The target is the OTU domain of Arabidopsis thaliana OVARIAN TUMOR DOMAIN-containing deubiquitinating enzyme 12: LCELKVSGDGNCQFRALSDQLYRSPEYHKQVRREVVKQLKECRSMYESYVPMKYKRYYKKMGKFGEWGDHITLQAAADRFAAKICLLTSFRDTCFIEIIPQYQAPKGVLWLSFWSEVHYNSLYDI

The starting binder is an antibody Fv: VH: EVQLVQSGAEVKKPGASVKVSCKASGYTFTSHTMHWVRQAPGQGLEWIGYIIIPFRYATYARKFQGRVTMTADTSTSTVYMELSSLRSEDTAVYYCARVSKGINWILGYWGQGTLVTVSS VL: DVQVTQSPSSLSASVGDRVTITCRSSQSITDDDGDNELSWYLHKPGKAPQLLIYEASNRASGVPDRFSGSGSGTDFTLTISSLQPEDFATYYCQQIYGFRWTFGQGTKVEIK

Predicted starting complex, target first:
């Protein structure tokens, strides 16, 4: 696998998703907006996992520069009907699959996850 | 009835690791996050982090980043917290805690606590 | 991360006294809807912490009327109107505004 490195700012999860979806990280703002729309429209799917008041969470995640988390990855999988495969730096869990909850996946997105904070886009060699 | 039962007290030397378990019962294990909080002797409560069990995703307080790992075993309904590179100031009672029913930002159910003692 | 600081760190009081504990956050923790993202907990040695107040002013289920919370922005108060023998404990404020939670350092309420 080959890694396309994206900027190490608070948009990196959405830049990596954008690159996998659209072959360019520059559409990260649009990806973030779609993910937030999923969070708002399908509250019952995510609310129990969010450690703050839900409306505050999705408003926070709508701000550009705010770091994405696993809830935003699950929402992206659901919104885009895509399986998200993460290669992680975790010793005991180096591979994670995030599967759409109510749809069969229509594609696969490949991301890496480093140092518990940073996401990059992955390509087959 | 929600119950959180933790593993027994542990004594460790500086530099070692400790893994505390928290067995959950009385609810659907994967439907709620699990938090960890500690209290050192003579000190206040300190939030360590939480894990989203079905997603194997955890968020840690910055103080513990790089030293703490939270995991879950859905077959035994057990959450684990492992703290590495132990120091004497890590001596504390460690609690697992689940969010309240319907209010996912309030810790309503607590384990009995696990004393971890770090001494040379 | 948002920090919260309690005052006083300890106090001595008698049964029947009115007790006031303050909590100050490093930044406003009032959200856009006007909700205050602060909780109060009671903790006794050998027991798990117990939630008293959420959203600064709402009593948790089963918490006696003598406990009340108030405040907004950066300044919050827990009041015990008439202290009872079971209320001698350590009290903690907790912010839940930030993504990473923090507790205050605690206020120990001791018998005089």
């Amino acid at each position: 696998l080959c890694e396309l490195k994206v900027s190490g700012d608070g948009n990196c999860q959405f830049r990596a998703l954008s690159d996998q979806l659209y072959r360019s990280p520059e559409y990260h703002k649009q990806v973030r907006r779609e993910v937030v729309k999923q969070l708002k429209e399908c509250r019952s799917m995510y609310e129990s996992y969010v450690p703050m008041k839900y409306k505050r969470y999705y408003k926070k995640m709508g701000k550009f520069g705010e770091w994405g988390d696993h809830i935003t990855l699950q929402a992206a999988a659901d919104r885009f009907a895509a399986k998200i495969c993460l290669l992680t730096s975790f010793r005991d869990t180096c591979f994670i699959e995030i599967i759409p909850q109510y749809q069969a996946p229509k594609g696969v997105l490949w991301l890496s996850f480093w140092s518990e904070v940073h996401y990059n886009s992955l390509y087959d060699i | 009835e929600v119950q959180l039962v933790q593993s027994g007290a542990e004594v460790k030397k500086p530099g070692a690791s400790v893994k505390v378990s928290c067995k959950a019962s009385g609810y659907t294990f994967t439907s709620h996050t699990m938090h960890w909080v500690r209290q050192a002797p003579g000190q206040g409560l300190e939030w360590i982090g939480y894990i989203i069990i079905p997603f194997r995703y955890a968020t840690y307080a910055r103080k513990f980043q790089g030293r703490v790992t939270m995991t879950a075993d859905t077959s035994t309904s057990t959450v684990y917290m492992e703290l590495s590179s132990l120091r004497s100031e890590d001596t504390a009672v460690y609690y697992c805690a689940r969010v309240s029913k319907g209010i996912n930002w309030i810790l309503g159910y607590w384990g009995q606590g696990t004393l971890v003692t770090v001494s040379s | 991360d948002v920090q919260v600081t309690q005052s006083p760190s300890s106090l001595s009081a008698s049964v029947g006294d009115r007790v006031t504990i303050t909590c100050r956050s490093s930044q406003s923790i009032t959200d856009d809807d006007g909700d205050n993202e602060l909780s109060w907990y009671l903790h006794k040695p050998g027991k798990a912490p117990q939630l008293l107040i959420y959203e600064a002013s709402n009593r948790a289920s089963g918490v006696p009327d003598r406990f009340s919370g108030s405040g907004s922005g950066t300044d919050f108060t827990l009041t015990i109107s008439s202290l009872q023998p079971e209320d001698f404990a350590t009290y903690y404020c907790q912010q839940i505004y930030g993504f990473r939670w923090t507790f205050g350092q605690g206020t120990k309420v001791e018998i005089k």

The target site combines a largely nonpolar stretch, Y49 to M52, with the basic residues K53, K55, R56, K59 and K60, while H70, I71 and Q74 lie nearby. Binder residues carry a VH or VL label and are numbered sequentially along each chain; unlabelled residues are the target's. All structures and binding effects here, however plausible, are computed rather than measured.

## Variant 1

VH W105, in CDR-H3, rests against target M52 and K53. What does the smaller ring of VH W105Y do?

Result: It is predicted to improve binding slightly, and becomes the current lead. Tyrosine keeps the same partners, so one ring seems sufficient.

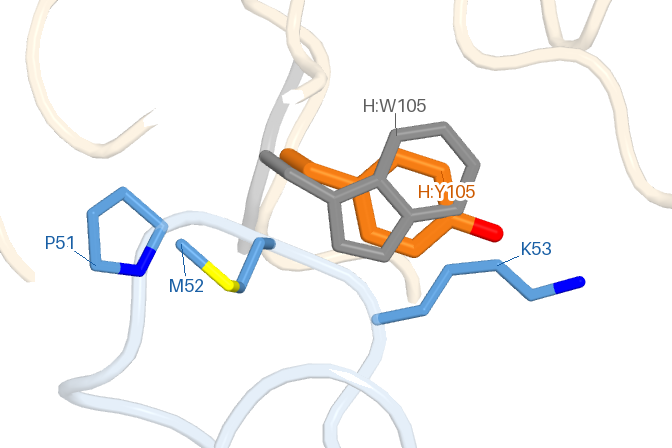
VH W105Y, with the old side chain gray, the new one orange, and target P51, M52 and K53 blue. Throughout, dashed lines are the polar contacts of just the one model drawn; the description keeps to bonds found in a majority of the models.

## Variant 2

VH Y105 touches M52 and K53. In CDR-L1, VL G34 has no steady partner, while VL E37 contacts K53 and forms a salt bridge with R56. What follows from VH Y105F, VL G34D and VL E37F?

Result: Together they are predicted to destabilize the complex greatly, and are dropped. The binder cannot be placed reliably, so no contact explains the loss.

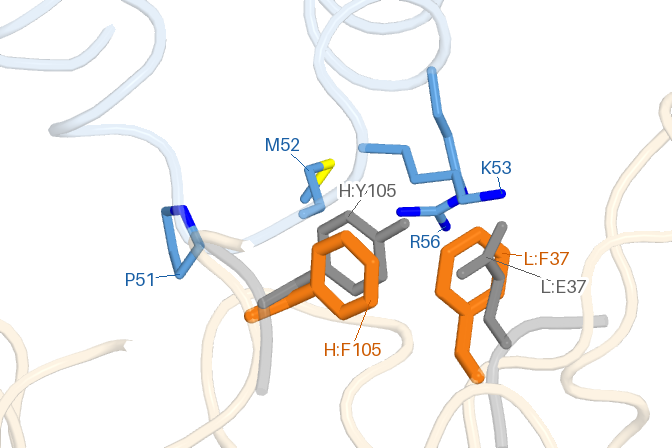
VH Y105F and VL E37F with target P51, M52, K53 and R56.

## Variant 3

VH F55, in CDR-H2, lies against Y49, H70 and Q74; VL G98, in CDR-L3, grazes P51, M52 and R56. How do the more polar VH F55N and VL G98E fare?

Result: The pair is predicted to impair binding severely, so the lead stands. The modelled arrangement is uncertain, and neither mutation can be blamed alone.

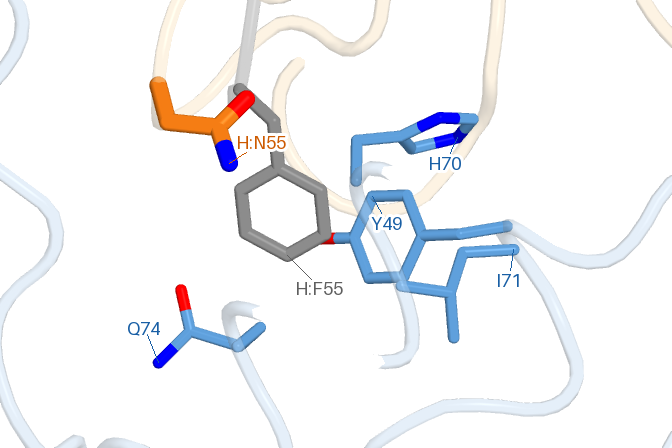
VH F55N beside target Y49, H70, I71 and Q74.

## Variant 4

VH P54 (CDR-H2) touches Y49. VH N104 (CDR-H3) contacts S48 and hydrogen-bonds to the backbone of E47, V50 and M52. VL F99 (CDR-L3) meets M52, Y57, K60 and M61. What happens with VH P54K, VH N104P and VL F99A?

Result: This set is predicted to stabilize the complex and becomes the lead. The lysine keeps Y49 and adds a hydrogen bond to Q101, which VH F55 now also touches. The proline retains S48 but loses the hydrogen bonds, and the alanine only brushes K60. VH Y105 gains P51. These gains may outweigh the losses, though no single mutation can take credit.

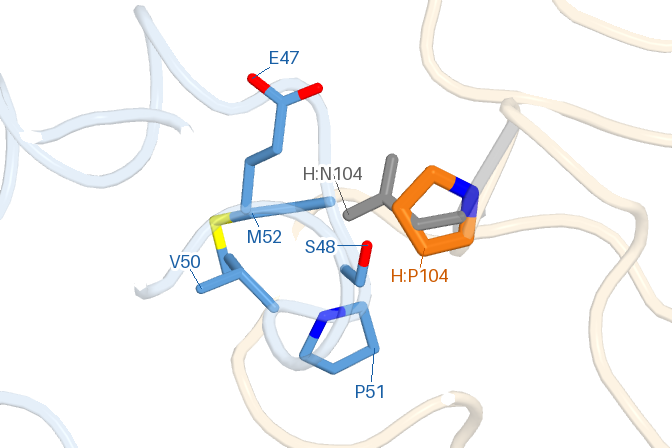
VH N104P with target E47, S48, V50, P51 and M52.

## Variant 5

VH Y50, in CDR-H2, sits against P51. How does the site respond to the larger VH Y50W?

Result: The mutation is predicted to destabilize the complex markedly and is discarded. Tryptophan keeps P51 and adds Y49, so the contacts do not explain this; its bulk may fit poorly.

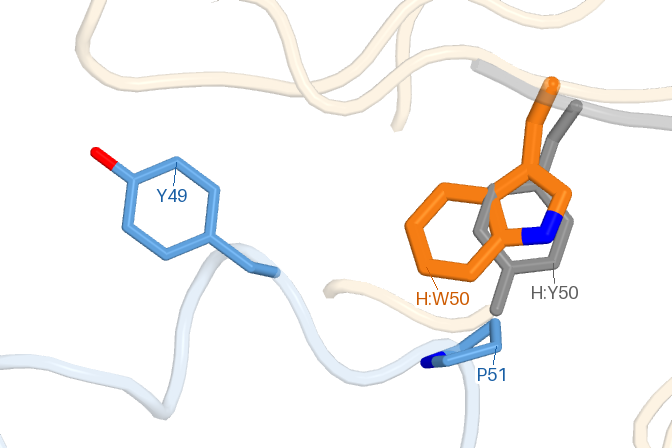
VH Y50W near target Y49 and P51.

## Variant 6

VH T33 (CDR-H1) touches Y49, and VL E55 (CDR-L2) forms a salt bridge with K53. What about VH T33W with VL E55W?

Result: They are predicted to impair binding greatly, leaving the lead unchanged. No dependable structure emerges. Crowding near Y49 and loss of the charge pair are both possible causes.

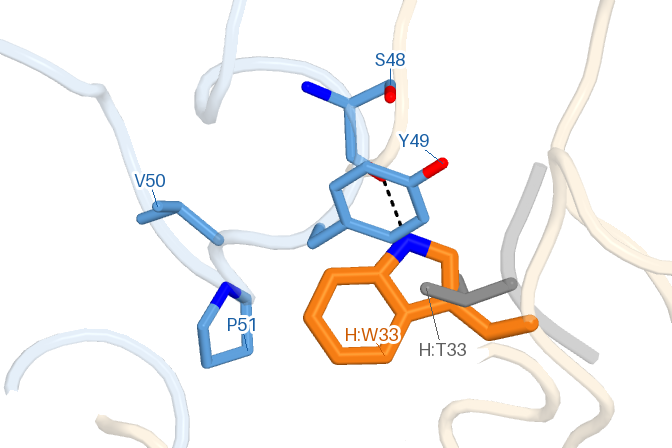
VH T33W with target S48, Y49, V50 and P51.

## Variant 7

VH K54 contacts Y49 and hydrogen-bonds to Q101; VL I96, in CDR-L3, skims P51, M52 and R56. What comes of shortening both, with VH K54A and VL I96T?

Result: The combination is predicted to destabilize the complex strongly and is not kept. Its binding geometry is unresolved. Alanine cannot make the lysine's hydrogen bond, which may contribute.

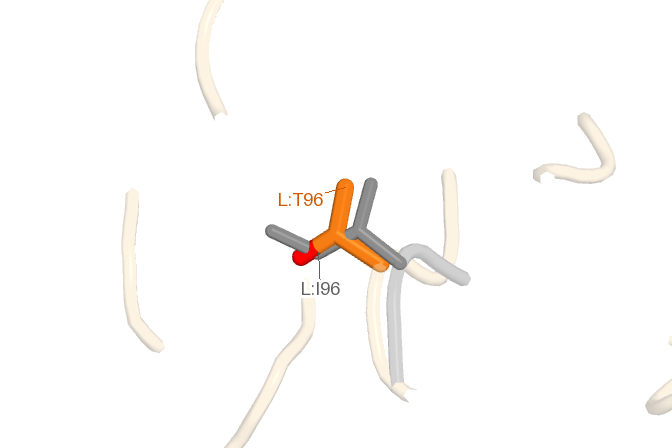
VL I96T, with no target residue close enough to draw.

## Variant 8

VH Y105 spans P51, M52 and K53. How does an aliphatic side chain, VH Y105L, compare?

Result: Leucine is predicted to impair binding, so tyrosine stays. The new residue keeps P51 and M52 but loses K53, suggesting that a flat ring better supports the lysine's hydrocarbon stem. New salt bridges from VL D31 to K53 and R56 apparently fail to compensate.

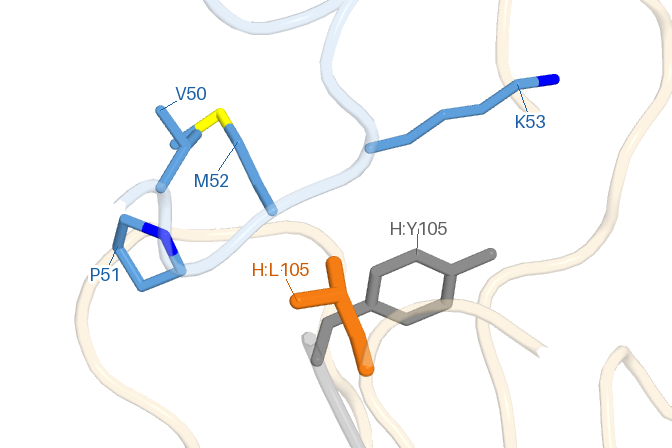
VH Y105L beside target V50, P51, M52 and K53.

## Variant 9

VH F55 now nestles among Y49, I71, Q74 and Q101. What does VH F55N do alone?

Result: It is predicted to impair binding severely and is dropped. Asparagine loses those partners and only grazes target H70 and I96, while VH I52 loses I71 and VH K54 loses Y49. The phenyl ring probably anchors this loop, and its removal could also account for variant 3.

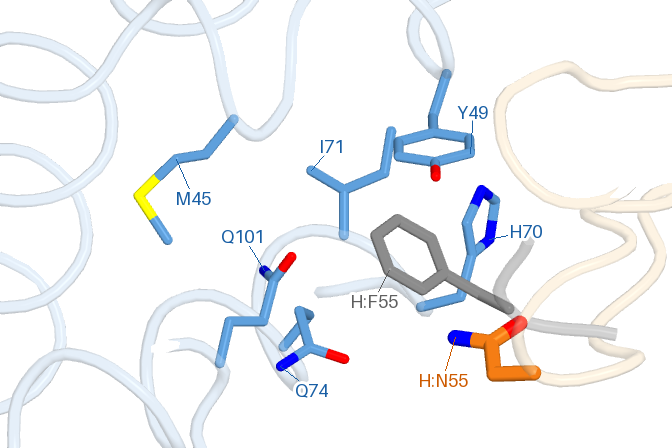
VH F55N among target M45, Y49, H70, I71, Q74 and Q101.

## Variant 10

Return to VH Y105, lying across P51, M52 and K53. What does the flexible chain of VH Y105M bring?

Result: Methionine is predicted to destabilize the complex greatly, and the lead stands. Like leucine, it holds P51 and M52 but misses K53. VH K54 and VH F55 also lose Y49, which may explain the larger penalty.

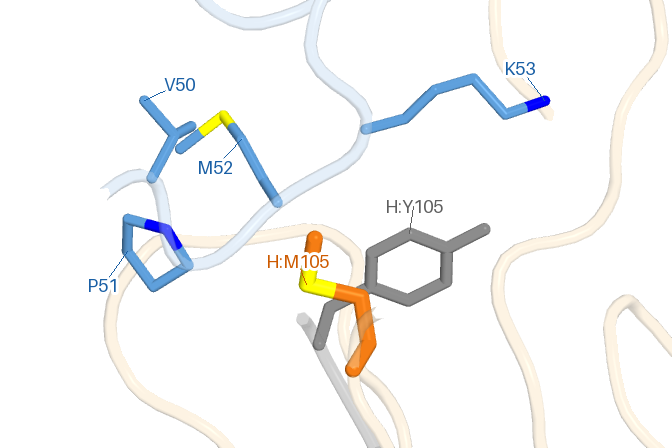
VH Y105M with target V50, P51, M52 and K53.

## Variant 11

In the current lead, VL E37 only brushes K53 and R56, and VL G98 grazes M52 and R56. What if VL E37L removes one acid while VL G98D adds another?

Result: The pair is predicted to improve binding and is carried forward. Leucine lies against K53, and aspartate forms salt bridges with R56 and K60. The negative charge seems better placed here, although the mutations are not tested separately.

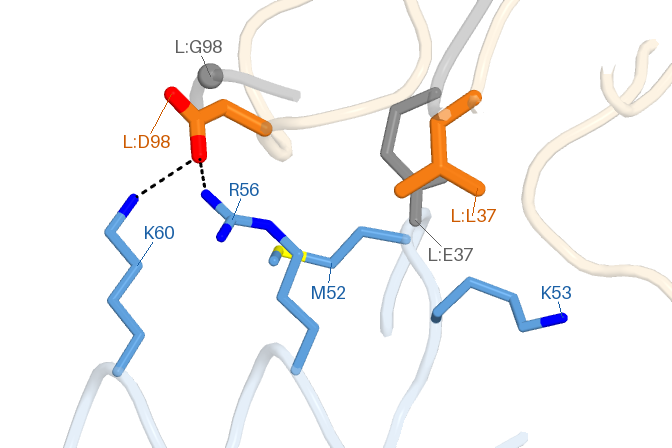
VL G98D and VL E37L with target M52, K53, R56 and K60.

## Variant 12

VL I96 makes only glancing contact with M52. How does VL I96T fare by itself?

Result: It is predicted to stabilize the complex slightly and joins the lead. Threonine merely skims P51 and M52, offering no clear explanation. This points toward VH K54A as the problem in variant 7, though the background differs.

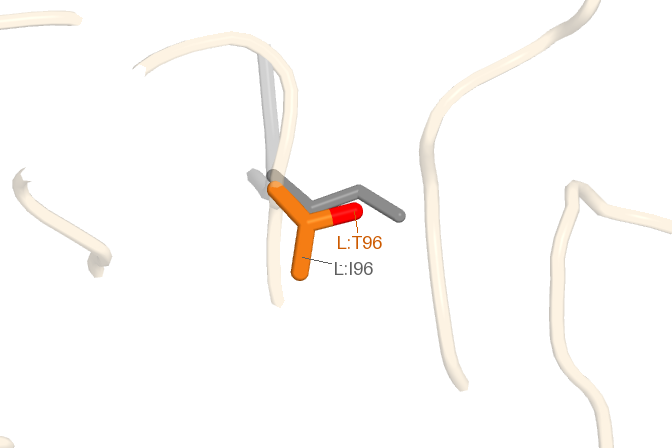
VL I96T, with no target residue near enough to show.

## Variant 13

VH I52, in CDR-H2, touches Y49 and I71. VL Y97, in CDR-L3, rests on R56 and hydrogen-bonds to it through backbone and side chain. What do VH I52V and VL Y97W change?

Result: They are predicted to improve binding slightly, and both are kept. Valine retains only Y49; tryptophan keeps the packing and backbone bond with R56 but loses the side-chain bond. A broader ring may suit arginine, but its contribution is not isolated.

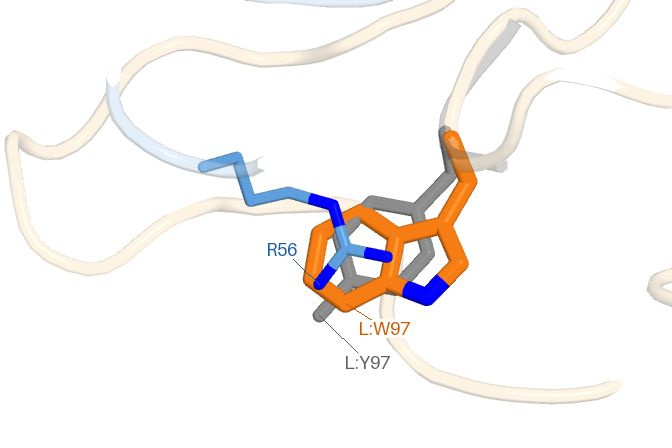
VL Y97W beside target R56.

## Variant 14

VL E55 pairs with the charge of K53. What is the effect of the shorter acid in VL E55D?

Result: Predicted binding is essentially unchanged, and the lead keeps glutamate. Aspartate preserves the salt bridge, suggesting that either length serves.

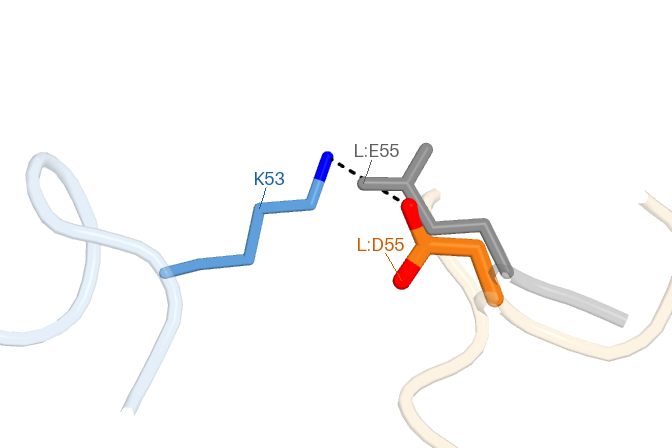
VL E55D beside target K53.

## Variant 15

In CDR-L1, VL D35 forms a salt bridge with K53, and VL L37 leans on the same lysine. How do VL D35Q and VL L37Q compare?

Result: The complex is predicted to be about as stable as before, and neither is adopted. VL Q35 hydrogen-bonds to K53, while VL Q37 scarcely reaches it. The new bond may offset what is lost.

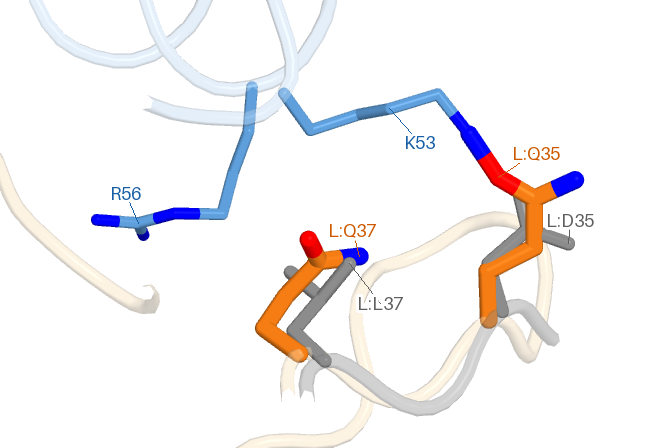
VL D35Q and VL L37Q with target K53 and R56.

## What the target favors

Variant 13 ranks highest and is predicted to bind far better than the start. It carries VH I52V, P54K, N104P and W105Y, together with VL E37L, I96T, Y97W, G98D and F99A.

Its sequence is: VH: EVQLVQSGAEVKKPGASVKVSCKASGYTFTSHTMHWVRQAPGQGLEWIGYIVIKFRYATYARKFQGRVTMTADTSTSTVYMELSSLRSEDTAVYYCARVSKGIPYILGYWGQGTLVTVSS VL: DVQVTQSPSSLSASVGDRVTITCRSSQSITDDDGDNLLSWYLHKPGKAPQLLIYEASNRASGVPDRFSGSGSGTDFTLTISSLQPEDFATYYCQQTWDARWTFGQGTKVEIK

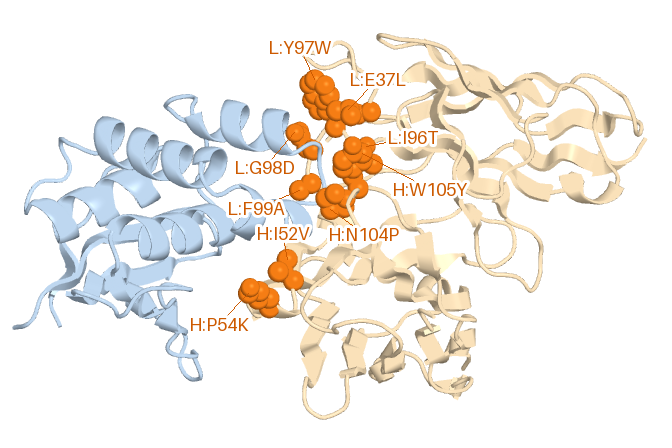
The final complex, with the target pale blue, the binder pale orange, and side chains that differ from the start as orange spheres.

The predictions most clearly favor aromatic rings at VH 55, against Y49, I71 and Q74, and at VH 105, across P51, M52 and K53. Tyrosine is preferred to tryptophan at VH 50, which shares P51 with VL W101.

Evidence from combined mutations supports lysine at VH 54 reaching Q101, proline at VH 104, a small residue at VL 99, and aspartate at VL 98 facing R56 and K60. An aromatic at VL 97 accompanies R56. Around K53 there is latitude: either acid serves at VL 55, and glutamines are tolerated together at VL 35 and 37.

The predictions argue against a small polar residue at VH 55, aliphatic chains at VH 105 and extra bulk at VH 50. Less certainly, they also disfavor large aromatics at VH 33, VL 37 and VL 55.